Side-chain replacements in a nanobody directed at MoaD

The target is molybdenum cofactor biosynthesis protein MoaD.

Target sequence: MKPTSHVTVVRLYASLRELAGEREIDVALPEGTTIRDPLNRLVELRPVLTERLLDQDGNIPRSVNVFVNGRDIRHLSGLDTPVMPNDEVTILPPAAGGGA

Starting nanobody, numbered sequentially along the chain: QVQLQESGGGLVQAGGSLRLSCAASGTDVSKVQSGWYRQAPGKEREFVAAINSRGTADYADSVKGRFTISRDNAKNTVYLQMNSLKPEDTAVYYCAVLRLDRRTGYYERYWGQGTQVTVSS

Predicted structure:
């Protein structure tokens, strides 16, 4: 059986949107993927996002907020949360508005 | 083992130019993300520029239009061309590579030792 893929739309907010210069990025993913894969693809596609998405160990820090269909992945399976066709992935940087 | 060695730093007057080099071994720069970072005394390290495996380059706003990142795949070397230098560009400049380990799904980050750039007024 040939591998299949789908396009997942990753929405970027706040400083991530400003750095990327785009509101949304289409990411082609293999079937049976998890949330880790689209995030790794973003770093590959747009190097400017690296310092906001990865810590020094190469992990997505807990301070980066990731949602699948409006649900925080920390309340799901974290980075192992499955991504299905037509899922909407949203990424927000740490809350640094007026407070710092 | 990945090793990165920066060179080309030095003292330059404001308005001048320098070209930094980062010679890599233990990894293929054409297959990883390579970047330049800098740290001034008393400040946190900050992103300067990066180039991905496909050749797409990104820059910090403070250096856009003045700095250019590039690579020479045959020499396995990454460069930073720094033009129109300002005293605020004074810092230790670090080369870094970011390689995805496809077995674990984690990135691995490697740093060079740094090269000093000093811009006098």
């Amino acid at each position: 059986m040939k591998p299949t893929s789908h396009v997942t739309v990753v929405r970027l907010y706040a400083s991530l949107r400003e750095l990327a210069g785009e509101r949304e990025i289409d990411v082609a993913l293999p079937e049976g993927t998890t949330i880790r894969d689209p995030l790794n693809r973003l770093v590959e596609l747009r190097p400017v996002l690296t310092e906001r998405l990865l810590d020094q160990d190469g992990n997505i820090p807990r301070s980066v907020n990731v949602f699948v269909n409006g649900r925080d992945i920390r309340h799901l399976s974290g980075l192992d949360t499955p991504v299905m066709p037509n899922d909407e992935v949203t990424i927000l940087p740490p809350a640094a508005g007026g407070g710092a | 083992q990945v090793q990165l060695q920066e060179s080309g730093g030095g003292l330059v007057q404001a308005g001048g130019s320098l070209r930094l080099s980062c010679a890599a071994s233990g990894t293929d720069v054409s297959k990883v993300q390579s970047g330049w970072y800098r740290q001034a005394p008393g400040k946190e390290r900050e992103f300067v520029a990066a180039i991905n495996s496909r050749g797409t380059a990104d820059y910090a706003d403070s250096v856009k239009g003045r700095f250019t990142i590039s690579r020479d795949n045959a020499k396995n070397t990454v460069y930073l061309q720094m033009n129109s230098l300002k005293p605020e560009d004074t810092a230790v400049y670090y080369c870094a590579v970011l390689r995805l380990d496809r077995r674990t799904g984690y990135y691995e980050r490697y740093w060079g030792q740094g090269t000093q750039v000093t811009v006098s007024s």

All structures and binding effects described here are computed predictions, not laboratory measurements.

The Y107F mutant is predicted to be a stronger binder than the starting design. In CDR3, Y107 lies against target N40, V43 and L54 and hydrogen-bonds to the N40 backbone. Phenylalanine gives up that bond but also reaches target E44 and G58, forming a backbone-to-backbone hydrogen bond with G58. Elsewhere, binder N52 and G105 gain hydrogen bonds to target L45 and R36, respectively. Without its hydroxyl, the ring probably settles more fully against this partly nonpolar patch. The mutant becomes the running best.

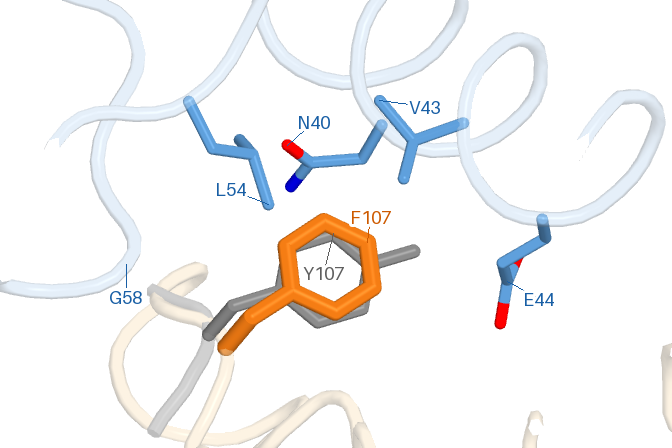
Y107F beside target N40, V43, E44, L54 and G58, with the old side chain gray, the new one orange and the target's residues blue. The close-ups each come from a single predicted structure, whose polar contacts are dashed; the text goes by what most predictions agree on, which may be fewer bonds.

In the presence of R54Y, predicted binding appears essentially unaffected. Binder R54, in CDR2, sits near another positive charge, target R41. Tyrosine removes that pairing, hydrogen-bonds to R41 and rests against both R41 and target L45. These attractive-looking contacts bring no clear benefit, so the running best keeps its arginine.

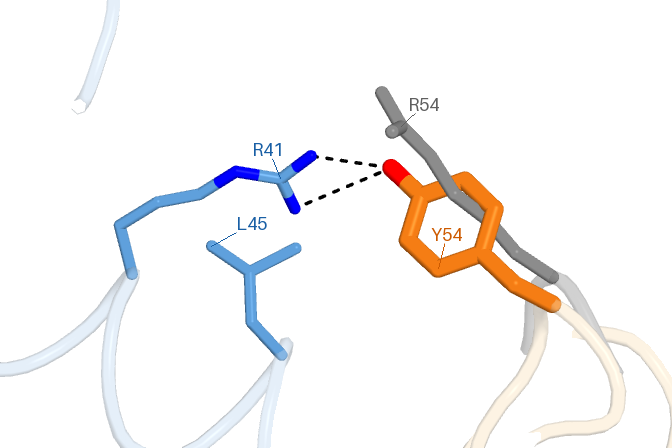
R54Y beside target R41 and L45.

The double replacement D58E/R102E lowers the predicted affinity. In CDR2, the longer E58 preserves what binder D58 does: a salt bridge with target R46, a hydrogen bond to the V48 backbone, and contact with P47 and V48. In CDR3, however, E102 loses the salt bridge that R102 makes with target E44, and binder G105 loses its bond to target R36. The charge reversal is the likelier cause, although the two replacements are not separated. Neither is kept.

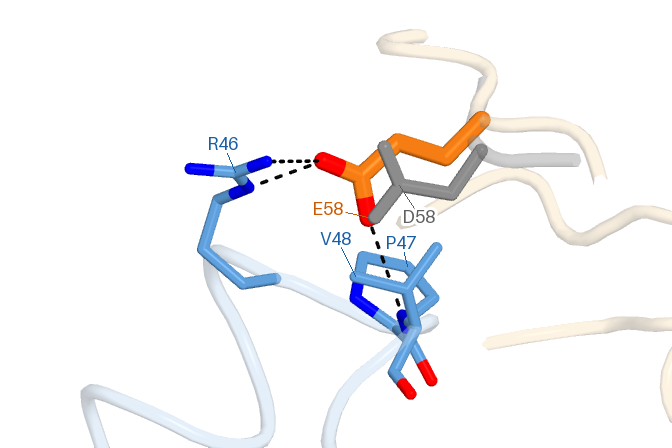
D58E beside target R46, P47 and V48.

What Y106N/F107Y does to predicted binding, relative to the running best, is reduce it sharply. No reliable complex is obtained, so only the old contacts can be read. Binder Y106 lies against target R36 and N59, a surface that the small asparagine would probably cover less well, while F107Y undoes the earlier gain. This mutant cannot apportion the loss between these CDR3 neighbors, and it is discarded.

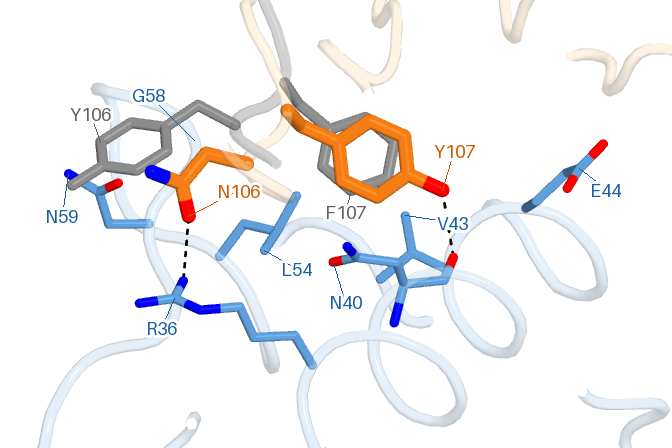
Y106N/F107Y beside target R36, N40, V43, E44, L54, G58 and N59.

Introducing R54D is expected to lower binding greatly. An aspartate near target R41 might seem ideal, turning repulsion into attraction, yet the binder can no longer be placed on the target with confidence. The contacts do not explain this, and charge matching alone is evidently a poor guide here. The running best stands.

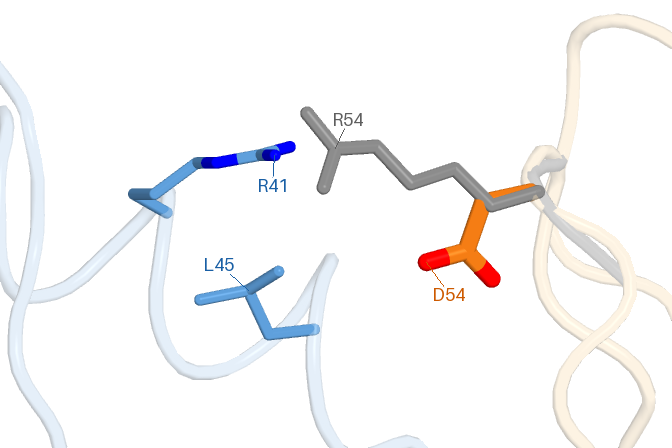
R54D, laid onto the earlier design's pose, beside target R41 and L45.

The L98G/R109H mutant is predicted to be a much weaker binder than the running best. In CDR3, L98 makes a hydrophobic contact with target L54, and R109 forms a salt bridge with target E51. Glycine has no side chain to offer, and histidine is shorter than arginine and mostly uncharged. Either loss could explain why the binding arrangement becomes uncertain, and neither replacement is retained.

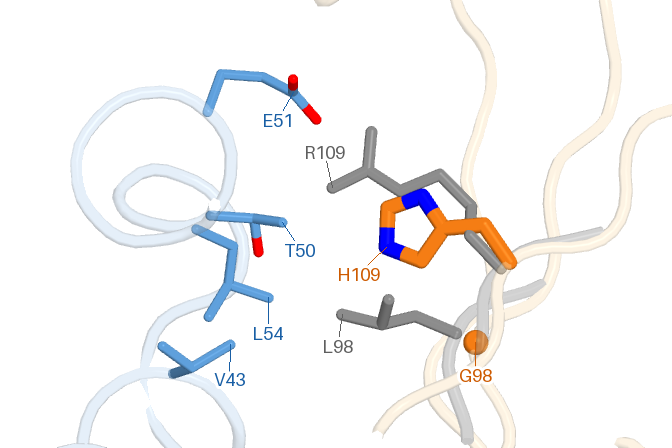
L98G/R109H, laid onto the earlier design's pose, beside target V43, T50, E51 and L54.

In the presence of R54G/E108N, predicted binding appears enhanced. Glycine removes the positive charge near target R41 and makes no lasting contact itself, and CDR3 position 108 has none before or after. Binder Y106 gains contact with target G58, while binder N52 loses a hydrogen bond to the target E44 backbone. Relief of repulsion cannot be the whole explanation, since tyrosine and aspartate also remove the positive charge without helping. The effect may come through loop shape or from position 108. Both replacements enter the running best.

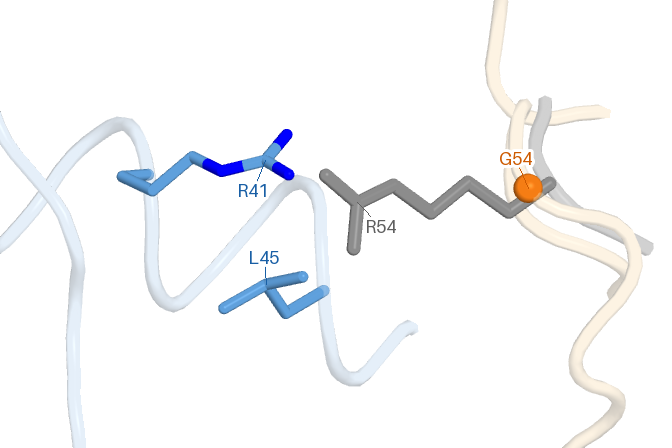
R54G beside target R41 and L45.

The pair Q33I/Y106M lowers the computed affinity. In CDR1, Q33 touches target P47 and hydrogen-bonds to T50 and the V43 backbone. Isoleucine lies against V43, E44 and P47, but its side chain cannot form hydrogen bonds. Methionine at binder position 106 still touches target N59 but loses tyrosine's hydrogen bond to it and the contact with G58. Both replacements sacrifice polar interactions, so either may contribute, and the pair is dropped.

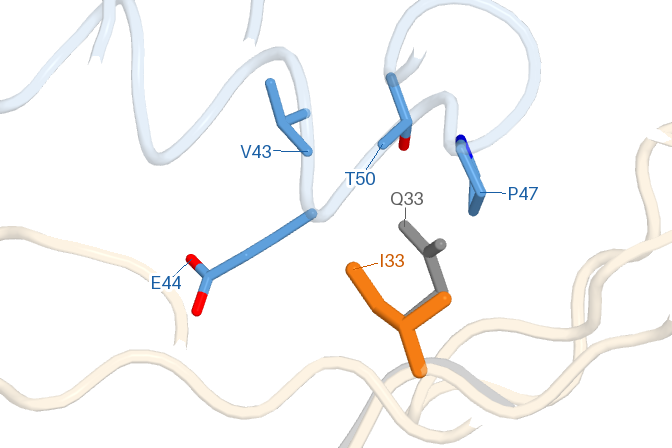
Q33I beside target V43, E44, P47 and T50.

What Q33R does to predicted binding is reduce it severely. Arginine can donate hydrogen bonds, and target E44 and E51 are nearby, but no dependable complex emerges. The long, charged side chain probably does not fit where glutamine meets target V43, P47 and T50. The running best is unchanged.

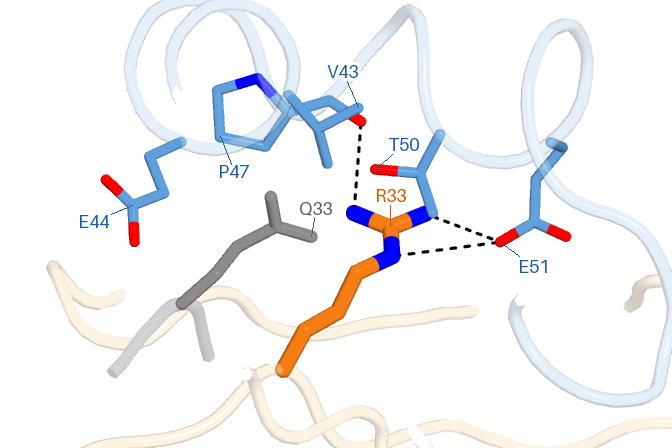
Q33R beside target V43, E44, P47, T50 and E51.

Introducing Y106M alone is expected to lower binding. Again the methionine retains only its contact with target N59. Binder N52 regains its bond to target E44, but binder F47, G105 and F107 lose interactions with target P47, R36 and G58, respectively. Tyrosine therefore seems to help seat its neighbors, and it stays. Because Y106M is harmful by itself, the loss with Q33I/Y106M cannot be pinned on isoleucine.

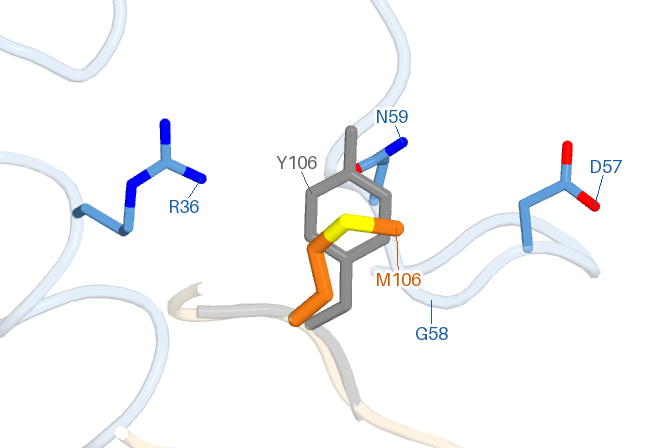
Y106M beside target R36, D57, G58 and N59.

The R99E mutant is predicted to be a weaker binder than the running best. Neither side chain at this CDR3 position makes a persistent contact with the target, although binder Y106 shifts from target G58 toward R36. Direct contacts do not account for the loss, which may reflect a change in the loop's shape or charge. R99 is retained.

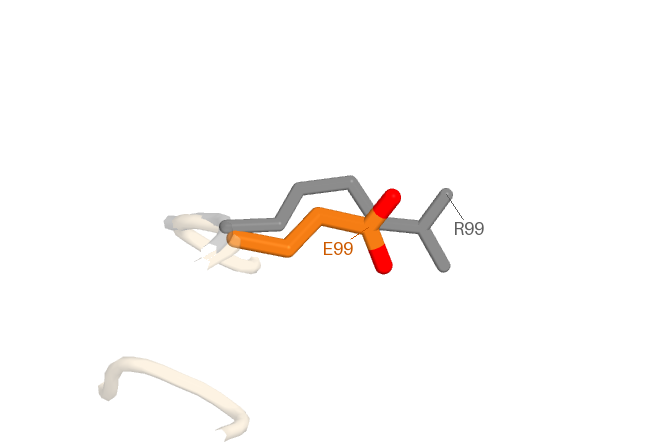
R99E, with no target residue near enough to be drawn.

In the presence of F107Y alone, predicted binding appears greatly diminished. The restored tyrosine recovers its hydrogen bond to the target N40 backbone but loses contact with E44 and G58, including the backbone bond to G58. Binder F47 and G105 also lose interactions with target P47 and R36. This reversal supports the idea that the hydroxyl holds the ring in a less favorable position, and phenylalanine stays.

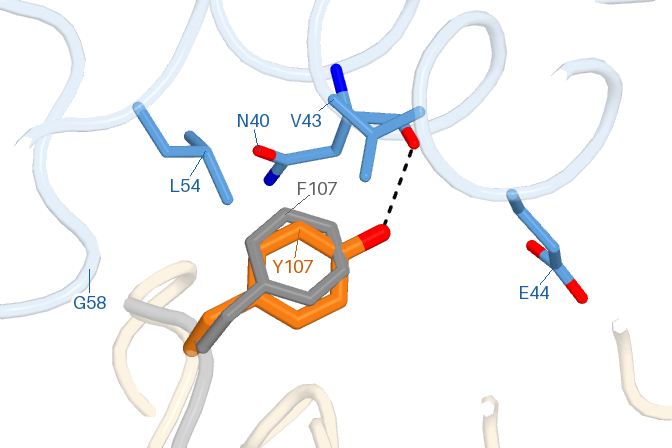
F107Y beside target N40, V43, E44, L54 and G58.

The replacement G105Y lowers the predicted affinity drastically. Binder G105 uses its backbone to hydrogen-bond to target R36 and N40, and with tyrosine there the complex cannot be modelled reliably. Glycine allows close approach and unusual backbone angles, and a bulky ring could deny this part of CDR3 either one. The glycine is kept.

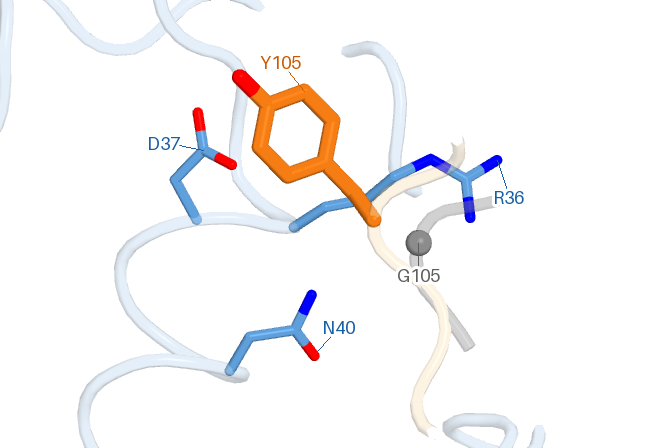
G105Y beside target R36, D37 and N40.

What I51V/L100F does to predicted binding is reduce it markedly. Binder I51, in CDR2, only grazes target P47, whereas L100, in CDR3, rests against target N40. The mutant yields no trustworthy arrangement to inspect. Phenylalanine may crowd N40, or valine may alter the support for CDR2, and the two cannot be told apart. Both are set aside.

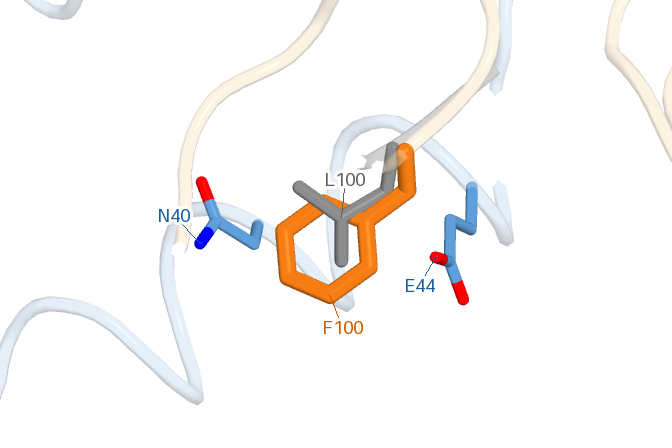
L100F beside target N40 and E44.

Introducing Q33N is expected to raise binding to the target. Asparagine keeps the amide group on a side chain one carbon shorter. It gives up the hydrogen bond to target T50, retains the V43 backbone bond and the P47 contact, and now both touches E44 and bonds to its backbone. Binder Y106 loses contact with target G58, but the net effect is favorable, probably because the shorter amide is well placed for the backbone of this target helix. The mutant becomes the running best.

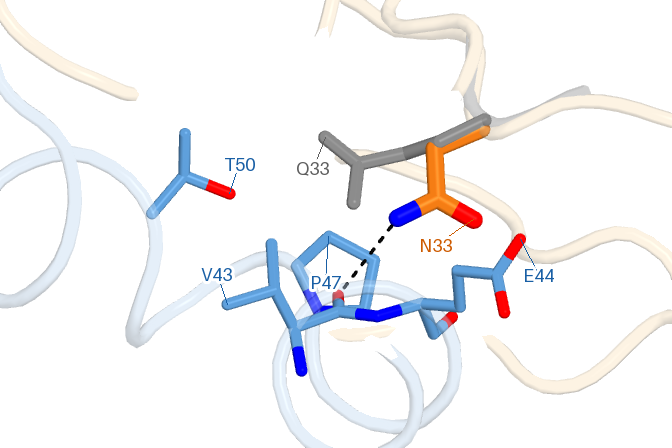
Q33N beside target V43, E44, P47 and T50.

The L100V mutant is predicted to be a far weaker binder than the running best. Binder L100 now lies against target N40 and E44, and with valine the binder's placement becomes unreliable. Valine is shorter and branches next to the backbone, so it may fall short of this surface or distort CDR3. Together with the less conclusive phenylalanine result, this suggests that shape matters here as well as hydrophobicity. Leucine stays.

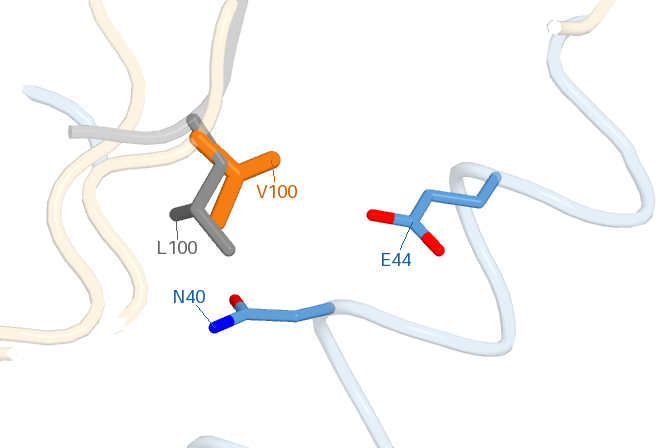
L100V beside target N40 and E44.

In the presence of Y106W, predicted binding appears strongly diminished. Tryptophan keeps tyrosine's contact with target N59 and extends to L79. Across the interface, however, binder F47 loses contact with target P47, and binder D58 fits less closely against R46 and P47. The larger ring may tilt the binder, gaining a local contact at the expense of distant ones. It is not adopted.

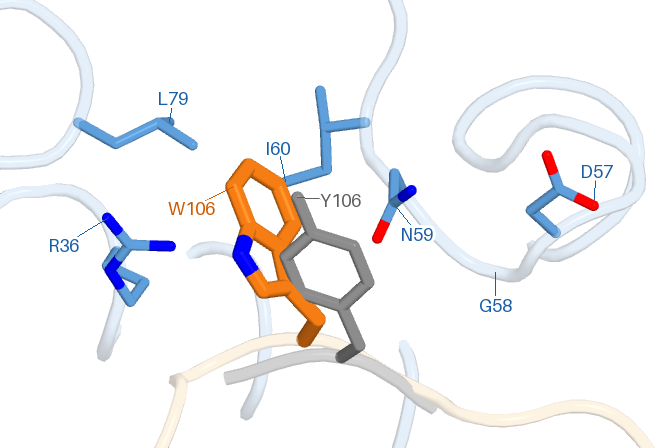
Y106W beside target R36, D57, G58, N59, I60 and L79.

The combination N33I/R102P lowers the predicted affinity substantially. Isoleucine touches target V43, E44 and P47 but lacks asparagine's hydrogen bonds to the backbone. Proline removes the salt bridge with target E44 and may constrain CDR3. Binder N52 shifts from target L45 and P47 toward E44, binder S53 also bonds to E44, and binder G105 loses its bond to target R36. Either replacement could be responsible, and neither is carried forward.

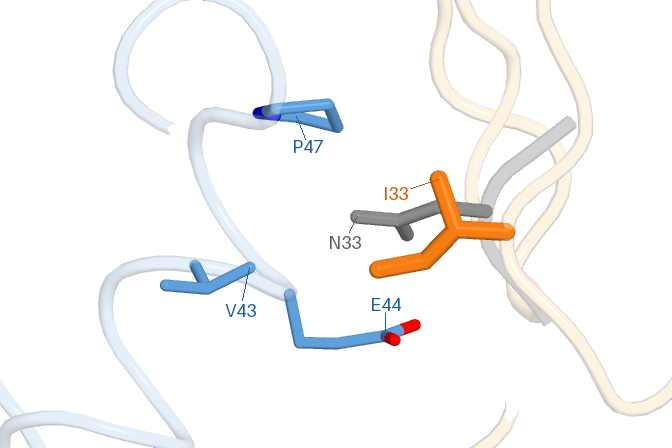
N33I beside target V43, E44 and P47.

The best design overall carries Q33N/R54G/Y107F/E108N. It is predicted to bind far better than the starting nanobody, and its interface is modelled with confidence.

Final sequence: QVQLQESGGGLVQAGGSLRLSCAASGTDVSKVNSGWYRQAPGKEREFVAAINSGGTADYADSVKGRFTISRDNAKNTVYLQMNSLKPEDTAVYYCAVLRLDRRTGYFNRYWGQGTQVTVSS

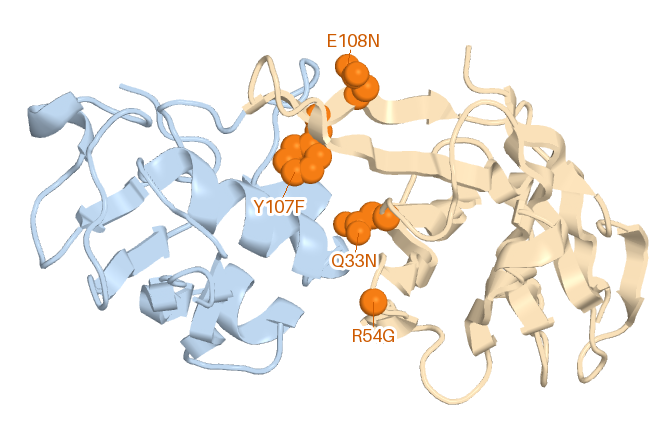
The final complex, with the target pale blue, the binder pale orange and the side chains that differ from the start as orange spheres.

The predictions favor a binder that fits closely along the target's helical surface from R36 to E51 and reaches the adjoining loop at L54, G58 and N59. The best-supported preferences are phenylalanine at binder position 107, against target N40, V43, E44, L54 and G58, and a short amide at 33, bonding to the V43 and E44 backbone. The predictions also favor glycine at 105, leucine at 100 and tyrosine at 106. Glycine at 54 and asparagine at 108 are favored as a pair.

Around these, the modelled interface uses salt bridges from binder D58, R102 and R109 to target R46, E44 and E51, respectively, and binder L98 covers target L54. These positions are varied only in double mutants, so their individual worth is uncertain. Binder Y37 bonds to target E51, and binder F47, A50 and N52 gather around target P47, though none of them is varied.

The predictions disfavor a ring hydroxyl at binder position 107, arginine at 33, bulk at 105, valine at 100, methionine or tryptophan at 106, and acidic side chains at 54 or 99. In these models, an added contact or a nearby opposite charge is no guarantee of gain, and side chains that preserve the fit of the whole interface fare best.